# Side-chain preferences at a minibinder interface with CheX

The target is the chemotaxis protein CheX from Thermotogota.

Target sequence: MDVRIINSILKSTVKIFTEAVNMKIEFEKPQIAKELAKGYDLVTLVGFNGSLSGNLVYAFDTQVALSVVQKMMGMPYNQLDELAMSAIGELANMISGNIATNMEQIGKPIDITPPSVILGKEIRVNVDGVILKIITKYEDKTFEVDMVLRE

Starting minibinder sequence: LEERLERAIEEYGKNEEERKFLEQAARFILAWDRVENKYGTDETAEELVDEAVEIVREEQRRRQ

Predicted starting complex, target first:
């Protein structure tokens, strides 16, 4: 139970969205959920193990994903292709690195997997654990931060 | 705990370990509500998360 993993995940998300892509995000009230990432076109999946075990999922609709890609590229971009997927993966990797650093600093080290980036229709994500879902807002758009916690 | 959160714990928790994790998630949700009610939505996302987590940790210490 260390709720500090929640703190680490959410603060690292805010930090990287601010610093790497200059996007100010806001969190809605967290929810206990049955399902991950339902209704989204692009999903990143990261696993973590060590002092705590779980998964981290970022789920984007097309508009939010393209906003991130455009910020990273410094130019307009309107396709969710392999380059866009690579940019989203790099963002998730930056967030993961910050999470690992923060957890080490509090004496609760974790190892984090490289992110998997999945583009598709009707994506279903099935992982074992307790799901905490946070709808996250950027301007008039939203994306989903899902934490799967076990152990 | 609110009845809605207790029902979620009973419905989603497959065993005692998962129910313990769900209880922690529920306490975090309640702490989040308290922070929002006290300060509205003027806090940054980072400040809200920090304060909510600290509330949960303080409550844990008192129960020991």
């Amino acid at each position: 139970m260390d709720v500090r993993i929640i703190n680490s995940i959410l603060k690292s998300t805010v930090k990287i969205f601010t610093e790497a892509v200059n996007m100010k995000i806001e969190f809605e009230k967290p929810q206990i959920a049955k399902e991950l990432a339902k209704g989204y076109d692009l999903v990143t999946l990261v696993g973590f193990n060590g002092s705590l075990s779980g998964n981290l999922v970022y789920a984007f609709d097309t508009q939010v994903a393209l906003s991130v890609v455009q910020k990273m590229m410094g130019m307009p971009y309107n396709q969710l292709d392999e380059l866009a997927m690579s940019a989203i993966g790099e963002l998730a990797n930056m967030i993961s690195g910050n999470i690992a650093t923060n957890m080490e600093q509090i004496g609760k080290p974790i190892d984090i997997t490289p992110p998997s980036v999945i583009l598709g229709k009707e994506i279903r994500v099935n992982v074992d654990g307790v799901i905490l879902k946070i709808i996250t807002k950027y301007e008039d758009k939203t994306f989903e931060v899902d934490m799967v916690l076990r152990e | 705990l609110e009845e809605r959160l207790e029902r979620a714990i009973e419905e989603y928790g497959k065993n005692e370990e998962e129910r313990k994790f769900l209880e922690q998630a529920a306490r975090f949700i309640l702490a989040w509500d308290r922070v929002e009610n006290k300060y509205g939505t003027d806090e940054t996302a980072e400040e809200l998360v920090d304060e909510a987590v600290e509330i949960v940790r303080e409550e844990q210490r008192r129960r020991q």

All structures and outcomes described here are model predictions, and none comes from experiment.

## The contacts with target Val3 and residues 29–32

The first mutant carries Val56Phe in the binder's third helix, and the modelled interaction stays about as strong as in the starting design. Valine rests against the target's Val3, and phenylalanine does the same without reaching a new partner. The extra bulk seems tolerated but unused, and the starting design remains the template.

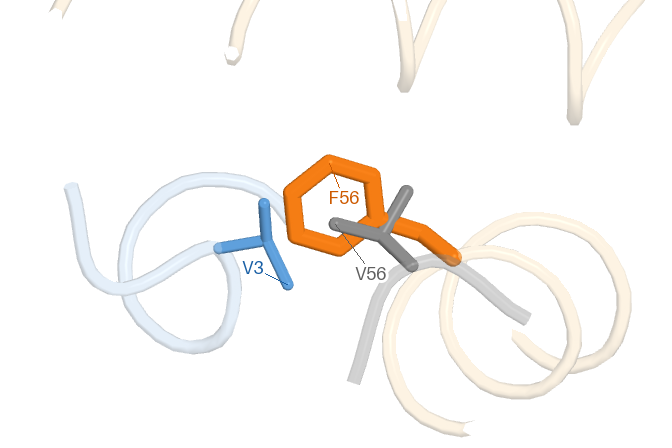
Val56Phe beside the target's Val3, with the old side chain in gray, the new one in orange and target residues in blue. These views use one predicted model apiece and draw its polar contacts as dashes; the text goes by what most predictions agree on, which may be fewer bonds.

With Ile29His+Arg57Asp, the design is far less likely to bind, by the model. In the template, Ile29 of the second helix lies across the target's Lys29, Pro30, Gln31, Ile32 and Leu132, while Arg57 of the third helix sits near the like-charged target Arg4. The mutant cannot be placed reliably on the target. A polar ring at position 29 may cost more than an acid near Arg4 could return, although the pair does not separate these effects.

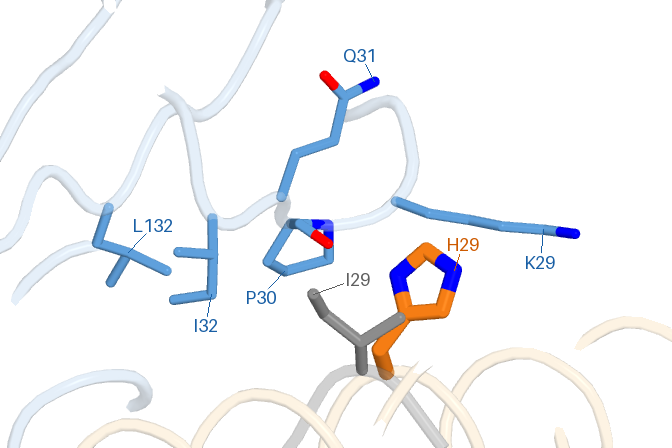
Ile29His with the target's Lys29, Pro30, Gln31, Ile32 and Leu132.

Leu5Met+Ile29Gly weakens the modelled interaction and again leaves the binding geometry uncertain. Leu5, in the first helix, only grazes the target's Ile32, so the loss of the well-connected Ile29 is the likelier cause. Glycine offers no side chain to cover the target and tends to destabilize helices.

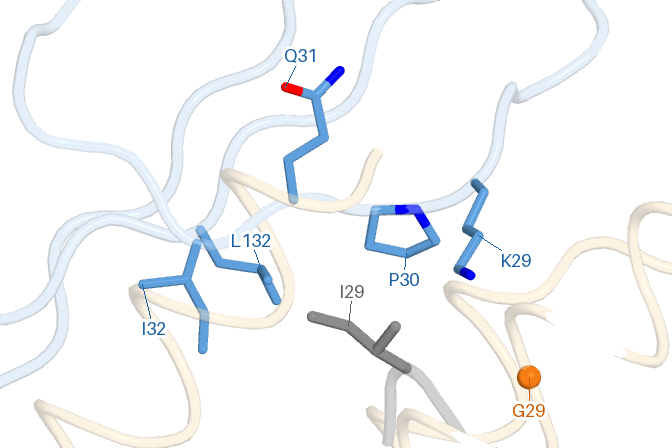
Ile29Gly laid onto the template's pose, with target residues Lys29 to Ile32 and Leu132.

For Ala25Met+Ile29Val, the modelled interaction gets much weaker, and no dependable arrangement emerges. The binder's Ala25 and Ile29 are a helical turn apart, and both touch the target's Ile32. Methionine may crowd a space suited to alanine, valine may fall short of the surface that isoleucine covers, or both.

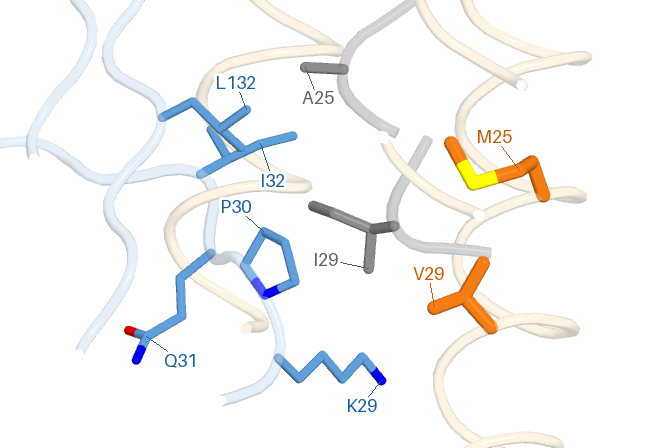
Ala25Met+Ile29Val laid onto the template's pose, with target residues Lys29 to Ile32 and Leu132.

## The surface around the target's termini

Phe21Ser+Gln24Ile, both in the second helix, makes binding less likely by the model. The template's Phe21 touches the target's Met1, Val130, Arg150 and Glu151, and Gln24 also meets Met1. The mutant's position is too uncertain to assign contacts, but replacing a broad aromatic ring with serine plausibly leaves nonpolar surface uncovered.

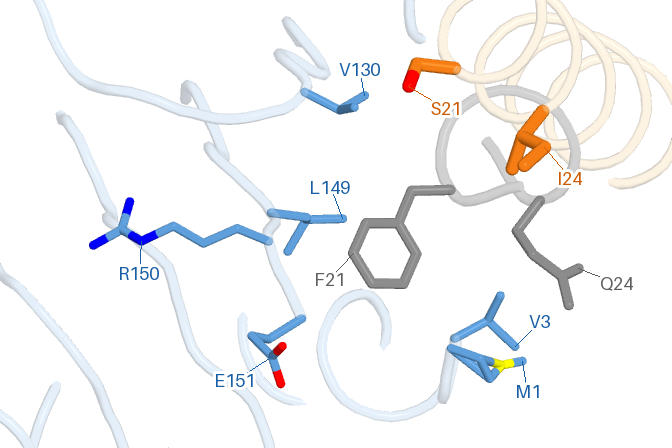
Phe21Ser+Gln24Ile laid onto the template's pose, with the target's Met1, Val3, Val130 and Leu149 to Glu151.

The loop mutation Lys14Arg leaves the modelled interaction essentially unchanged. Lysine makes only marginal contact with the target's Asp128, whereas arginine forms a salt bridge with it. Charge pairs at an interface edge compete with water, which may explain why this one brings no clear benefit. The mutation is not retained.

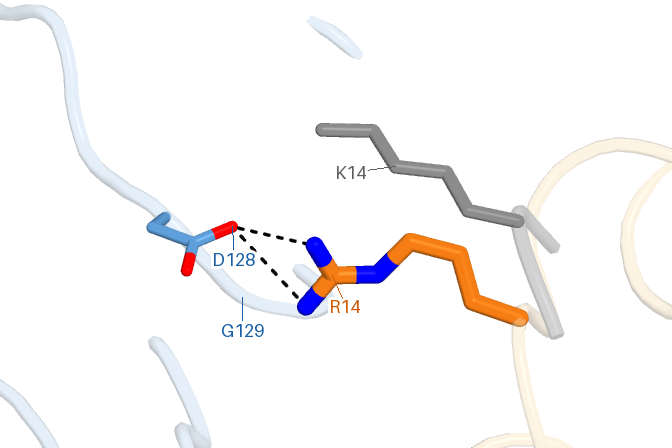
Lys14Arg near the target's Asp128 and Gly129.

With Gln24Val, the modelled interaction gets stronger. Glutamine touches the target's Met1, while valine touches both Met1 and Val3, suggesting that a compact nonpolar side chain suits these greasy neighbours. Elsewhere, the binder's Phe21 reaches target Leu132, and its Gln60 forms a hydrogen bond to the backbone of Met1. This mutant becomes the template.

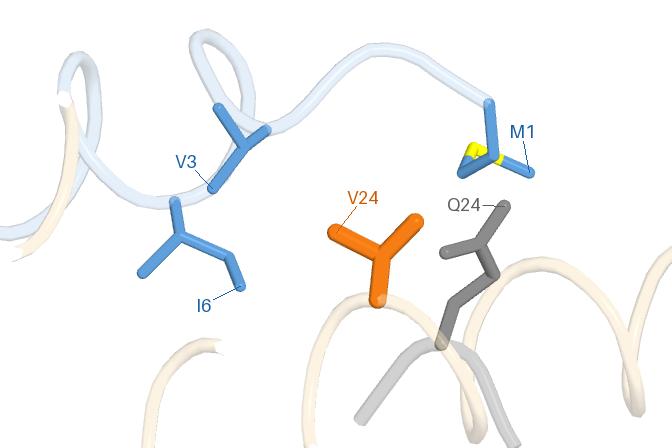
Gln24Val with the target's Met1, Val3 and Ile6.

## The target's C-terminal strand and first helix

Adding Glu18Asp+Val49Leu makes the design more likely to bind, by the model. In the second helix, Glu18 lies against the target's Val130, whereas the shorter aspartate forms a salt bridge with Arg150. In the third helix, Val49 touches target Asn7, Leu10, Lys11 and Phe27, while leucine concentrates on Leu10 and Lys11.

The binder's Glu17 also gains target Arg150, Phe21 gains Val148 and Ile29 gains Leu132, although some contacts with target Glu28, Lys29 and Ile32 lapse. The new charge pair and an altered nonpolar fit may both contribute, and neither mutation can be credited alone. Both pass into the template.

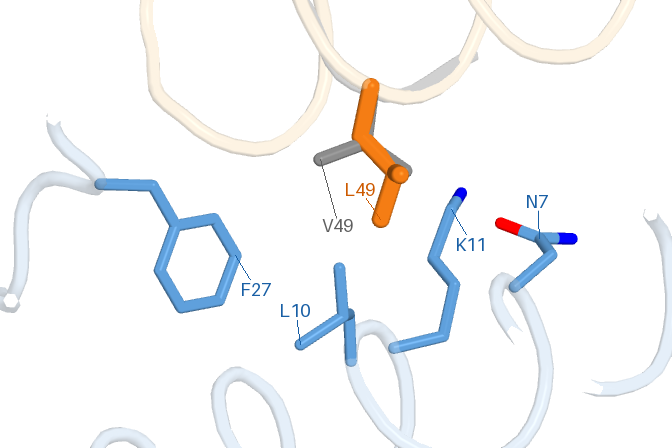
Val49Leu with the target's Asn7, Leu10, Lys11 and Phe27.

On this template, Phe21Ser+Leu30Met gives a weaker modelled interaction. Phe21 now nestles among the target's Met1, Ile6, Val130, Leu132, Met147, Val148 and Leu149. Serine trades all of this for a hydrogen bond to the Leu149 backbone, and the salt bridge from binder Asp18 to target Arg150 disappears. Neither leucine nor methionine at binder position 30 engages the target consistently, so the emptied hydrophobic site is the probable explanation.

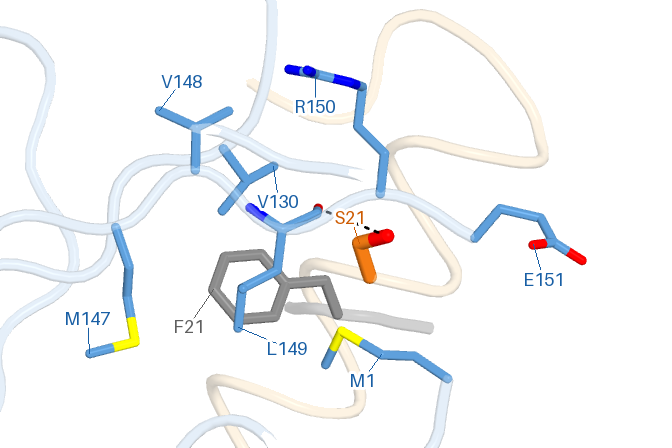
Phe21Ser with the target's Met1, Val130 and Met147 to Glu151.

Leu22Trp+Ala45Asn is much less likely to bind, by the model. In the second helix, tryptophan keeps leucine's partners, target Ile32 and Val130. In the third, Ala45 touches target Glu26 and Phe27, and asparagine keeps Phe27 while hydrogen bonding to its backbone. These local contacts do not explain the decline. However, binder Glu17 and Asp18 lose target Arg150, and Phe21 loses Leu132, so the larger side chains may disturb how the binder sits.

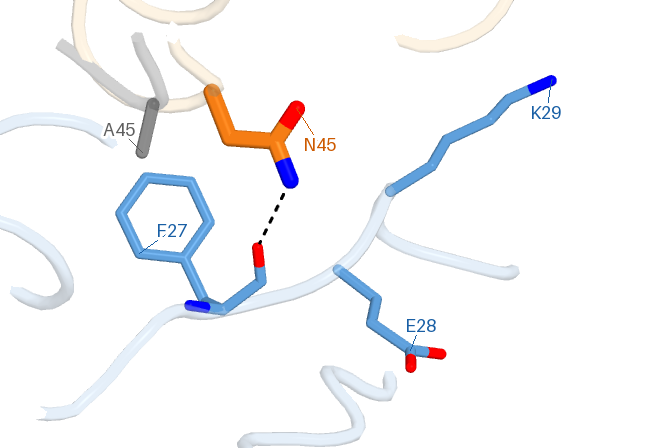
Ala45Asn near the target's Phe27, Glu28 and Lys29, with the old binder laid onto the new pose.

The single mutation Leu49Asp sharply weakens the modelled interaction. Leucine lies against the target's Leu10 and Lys11, but aspartate holds no lasting contact, even with that lysine. The binder shifts, its Ile29 leaving target Gln31 and Leu132 and its Glu17 leaving Arg150. Position 49 apparently needs nonpolar surface, and a carboxylate is costly to bury beside Leu10.

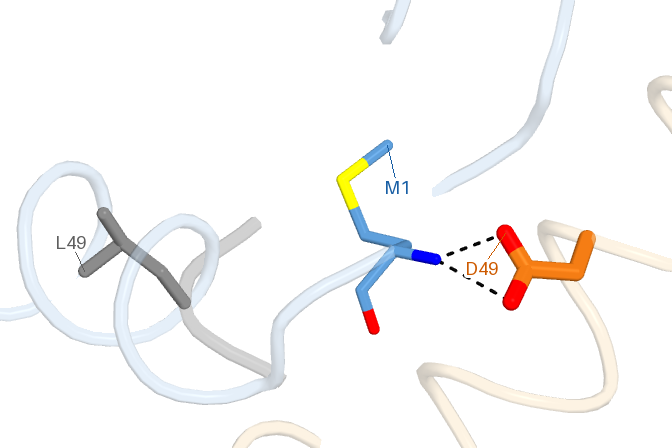
Leu49Asp with the old binder laid onto the new pose and the target's Met1 drawn.

Binding is far less likely by the model with Phe21Arg+Val56Phe, for which no trustworthy complex is obtained. Val56Phe, next to target Val3, was neutral on the starting design, so suspicion falls mainly on Arg21. It would bring a positive charge into the hydrophobic site that phenylalanine fills between target Met1, Ile6, Leu132 and Leu149.

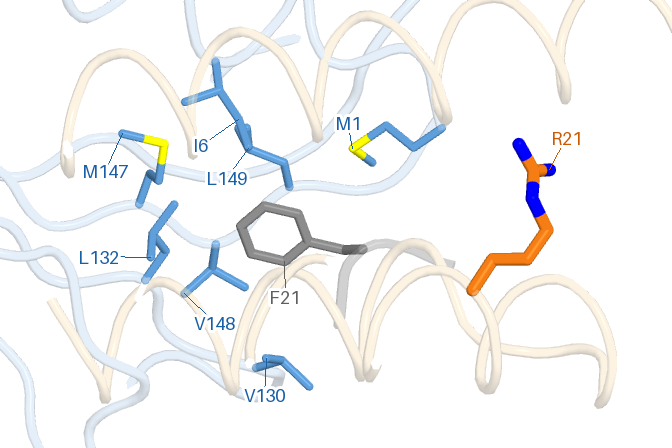
Phe21Arg laid onto the template's pose, with the target's Met1, Ile6, Val130, Leu132 and Met147 to Leu149.

Asp18Ile+Phe28Tyr also makes the modelled interaction much weaker. Isoleucine touches the target's Val130 and Glu151 but cannot form aspartate's salt bridge with Arg150. In the middle of the second helix, tyrosine keeps phenylalanine's contacts with target Ile6, Leu10 and Pro30, and adds Val3 and a hydrogen bond to Asn7. Meanwhile, binder Phe21 loses target Val148 and Ala25 loses Leu132. The missing charge pair or the added hydroxyl could each be responsible.

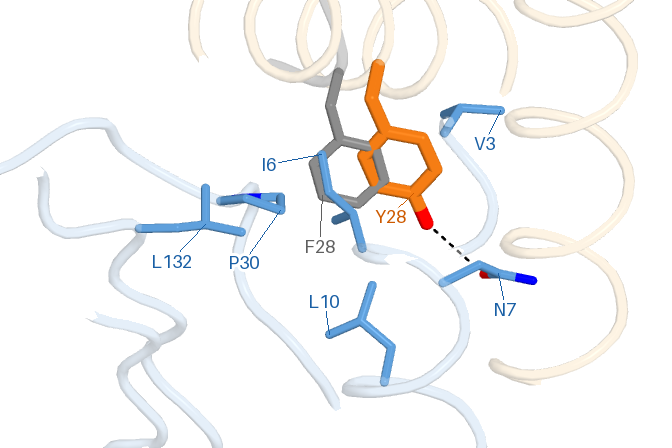
Phe28Tyr with the target's Val3, Ile6, Asn7, Leu10, Pro30 and Leu132.

Leu49Tyr leaves the design far less likely to bind, by the model. Tyrosine preserves leucine's contacts with the target's Leu10 and Lys11 and adds Phe27. Further away, however, binder Glu17 and Asp18 part from target Arg150, and Phe21 from Leu132. The ring may be too bulky to let the rest of the interface settle. Together with the aspartate mutant, this suggests that position 49 prefers a medium-sized aliphatic residue.

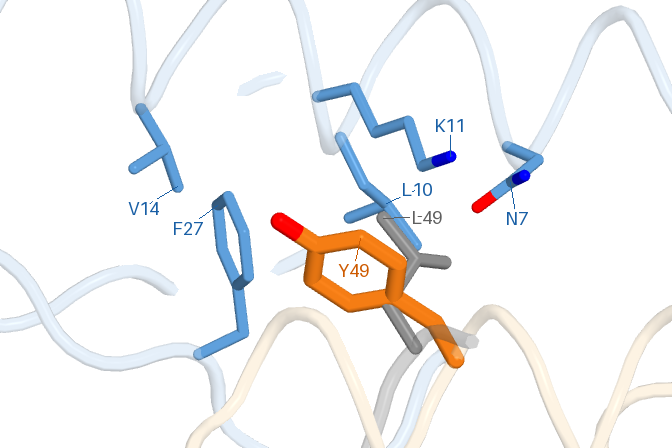
Leu49Tyr with the target's Asn7, Leu10, Lys11, Val14 and Phe27.

The modelled interaction weakens with Arg7Glu+Phe21Leu. Binder position 7, in the first helix, makes no persistent target contact with either charge. Leu21 retains target Met1 and Val130 but meets Arg150 and Glu151 in place of Ile6, Leu132 and Met147 to Leu149, and the binder's Asp18 salt bridge is lost. Hydrophobicity alone seems insufficient to replace the ring, although an indirect effect of Glu7 cannot be excluded.

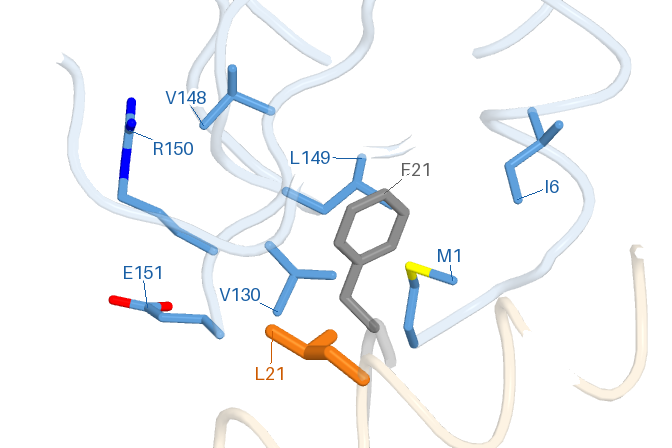
Arg7Glu+Phe21Leu viewed at position 21, with the target's Met1, Ile6, Val130 and Val148 to Glu151.

## The central contacts and their polar borders

Ile29Lys greatly weakens the modelled interaction. Isoleucine covers the target's Pro30, Gln31, Ile32 and Leu132, whereas the lysine mutant finds no well-defined position. A flexible, charged side chain probably suits this largely nonpolar patch poorly, particularly beside the target's own Lys29. This mutant isolates binder position 29 and supports its suspected role in the earlier paired mutations.

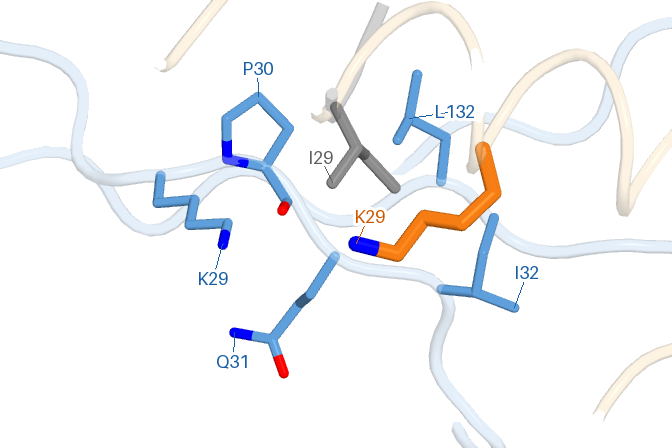
Ile29Lys laid onto the template's pose, with target residues Lys29 to Ile32 and Leu132.

Val53Glu, in the third helix, strengthens the modelled interaction. Valine simply touches the target's Asn7, while glutamate hydrogen bonds to it and lies along Arg4. An acid plausibly suits this polar, positively charged side of the target helix. Binder Phe28 also gains target Val3 and Asn7, and Ile29 regains Lys29, although Ala45 loses Phe27 and Glu46 loses its salt bridge with Lys11. The mutant becomes the new template.

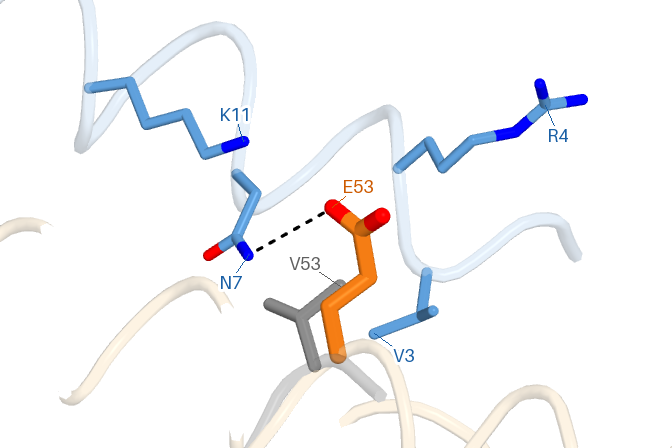
Val53Glu with the target's Val3, Arg4, Asn7 and Lys11.

With Tyr12Asn+Asp33Gly, the design is much less likely to bind, by the model, and its placement becomes unreliable. In the template, Tyr12 of the first helix leans on the target's Lys34, and Asp33 of the second forms a salt bridge with Lys29. The mutations remove both the ring and the charge, and glycine may also loosen the helix. Their separate contributions are unresolved, and the template stands.

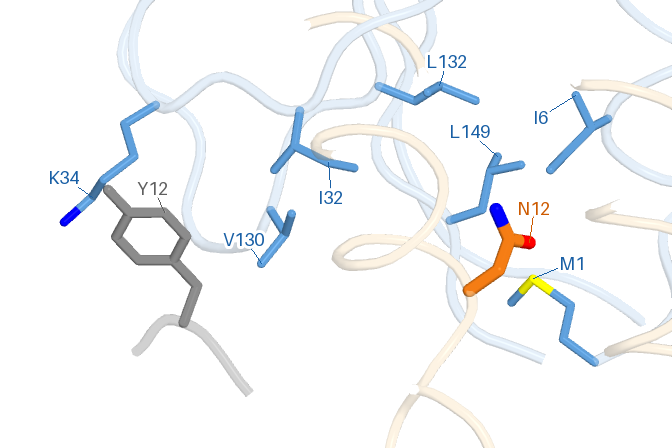
Tyr12Asn laid onto the template's pose, with the target's Met1, Ile6, Ile32, Lys34, Val130, Leu132 and Leu149.

## The interface as a whole

The best design carries Glu18Asp+Gln24Val+Val49Leu+Val53Glu. By the model, it is far more likely to bind than the starting design, and its interface is predicted with confidence.

Final sequence: LEERLERAIEEYGKNEEDRKFLEVAARFILAWDRVENKYGTDETAEELLDEAEEIVREEQRRRQ

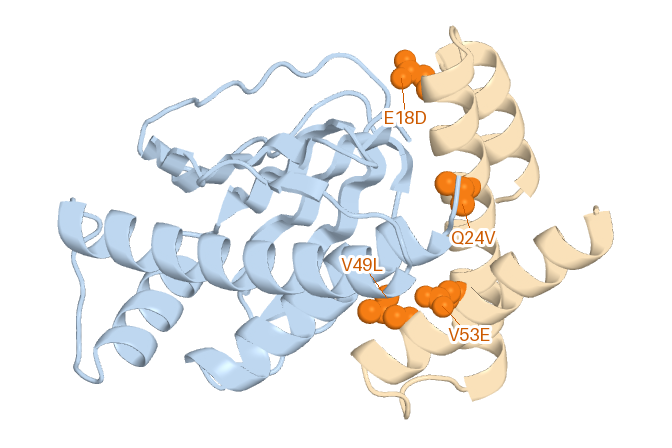
The final complex, with the target in pale blue, the binder in pale orange and the side chains that differ from the start as orange spheres.

The predictions favor a nonpolar core carried mainly by the binder's second helix. Position 21 is best served by phenylalanine, amid target Met1, Ile6, Val130, Leu132 and Met147 to Leu149, and position 29 by isoleucine, across target residues 29–32 and Leu132. Valine at 24 suits target Met1 and Val3, and a medium aliphatic residue at 49 suits Leu10 and Lys11. The binder's Leu22, Ala25, Phe28 and Trp32 complete this surface, though none is tested alone.

Around the core, the favored design places acids near the target's basic and polar residues: Asp18 by Arg150, Asp33 by Lys29, Asp50 by Lys11, and Glu53 by Arg4 and Asn7. Only Glu53 is supported by a single mutation.

The predictions argue against charged or smaller residues at binder positions 21 and 29, and against an acid or a bulky ring at 49. Extra bulk at 56 and a peripheral salt bridge from 14 bring no clear predicted gain. New local contacts appear worthwhile only when the hydrophobic core stays well seated.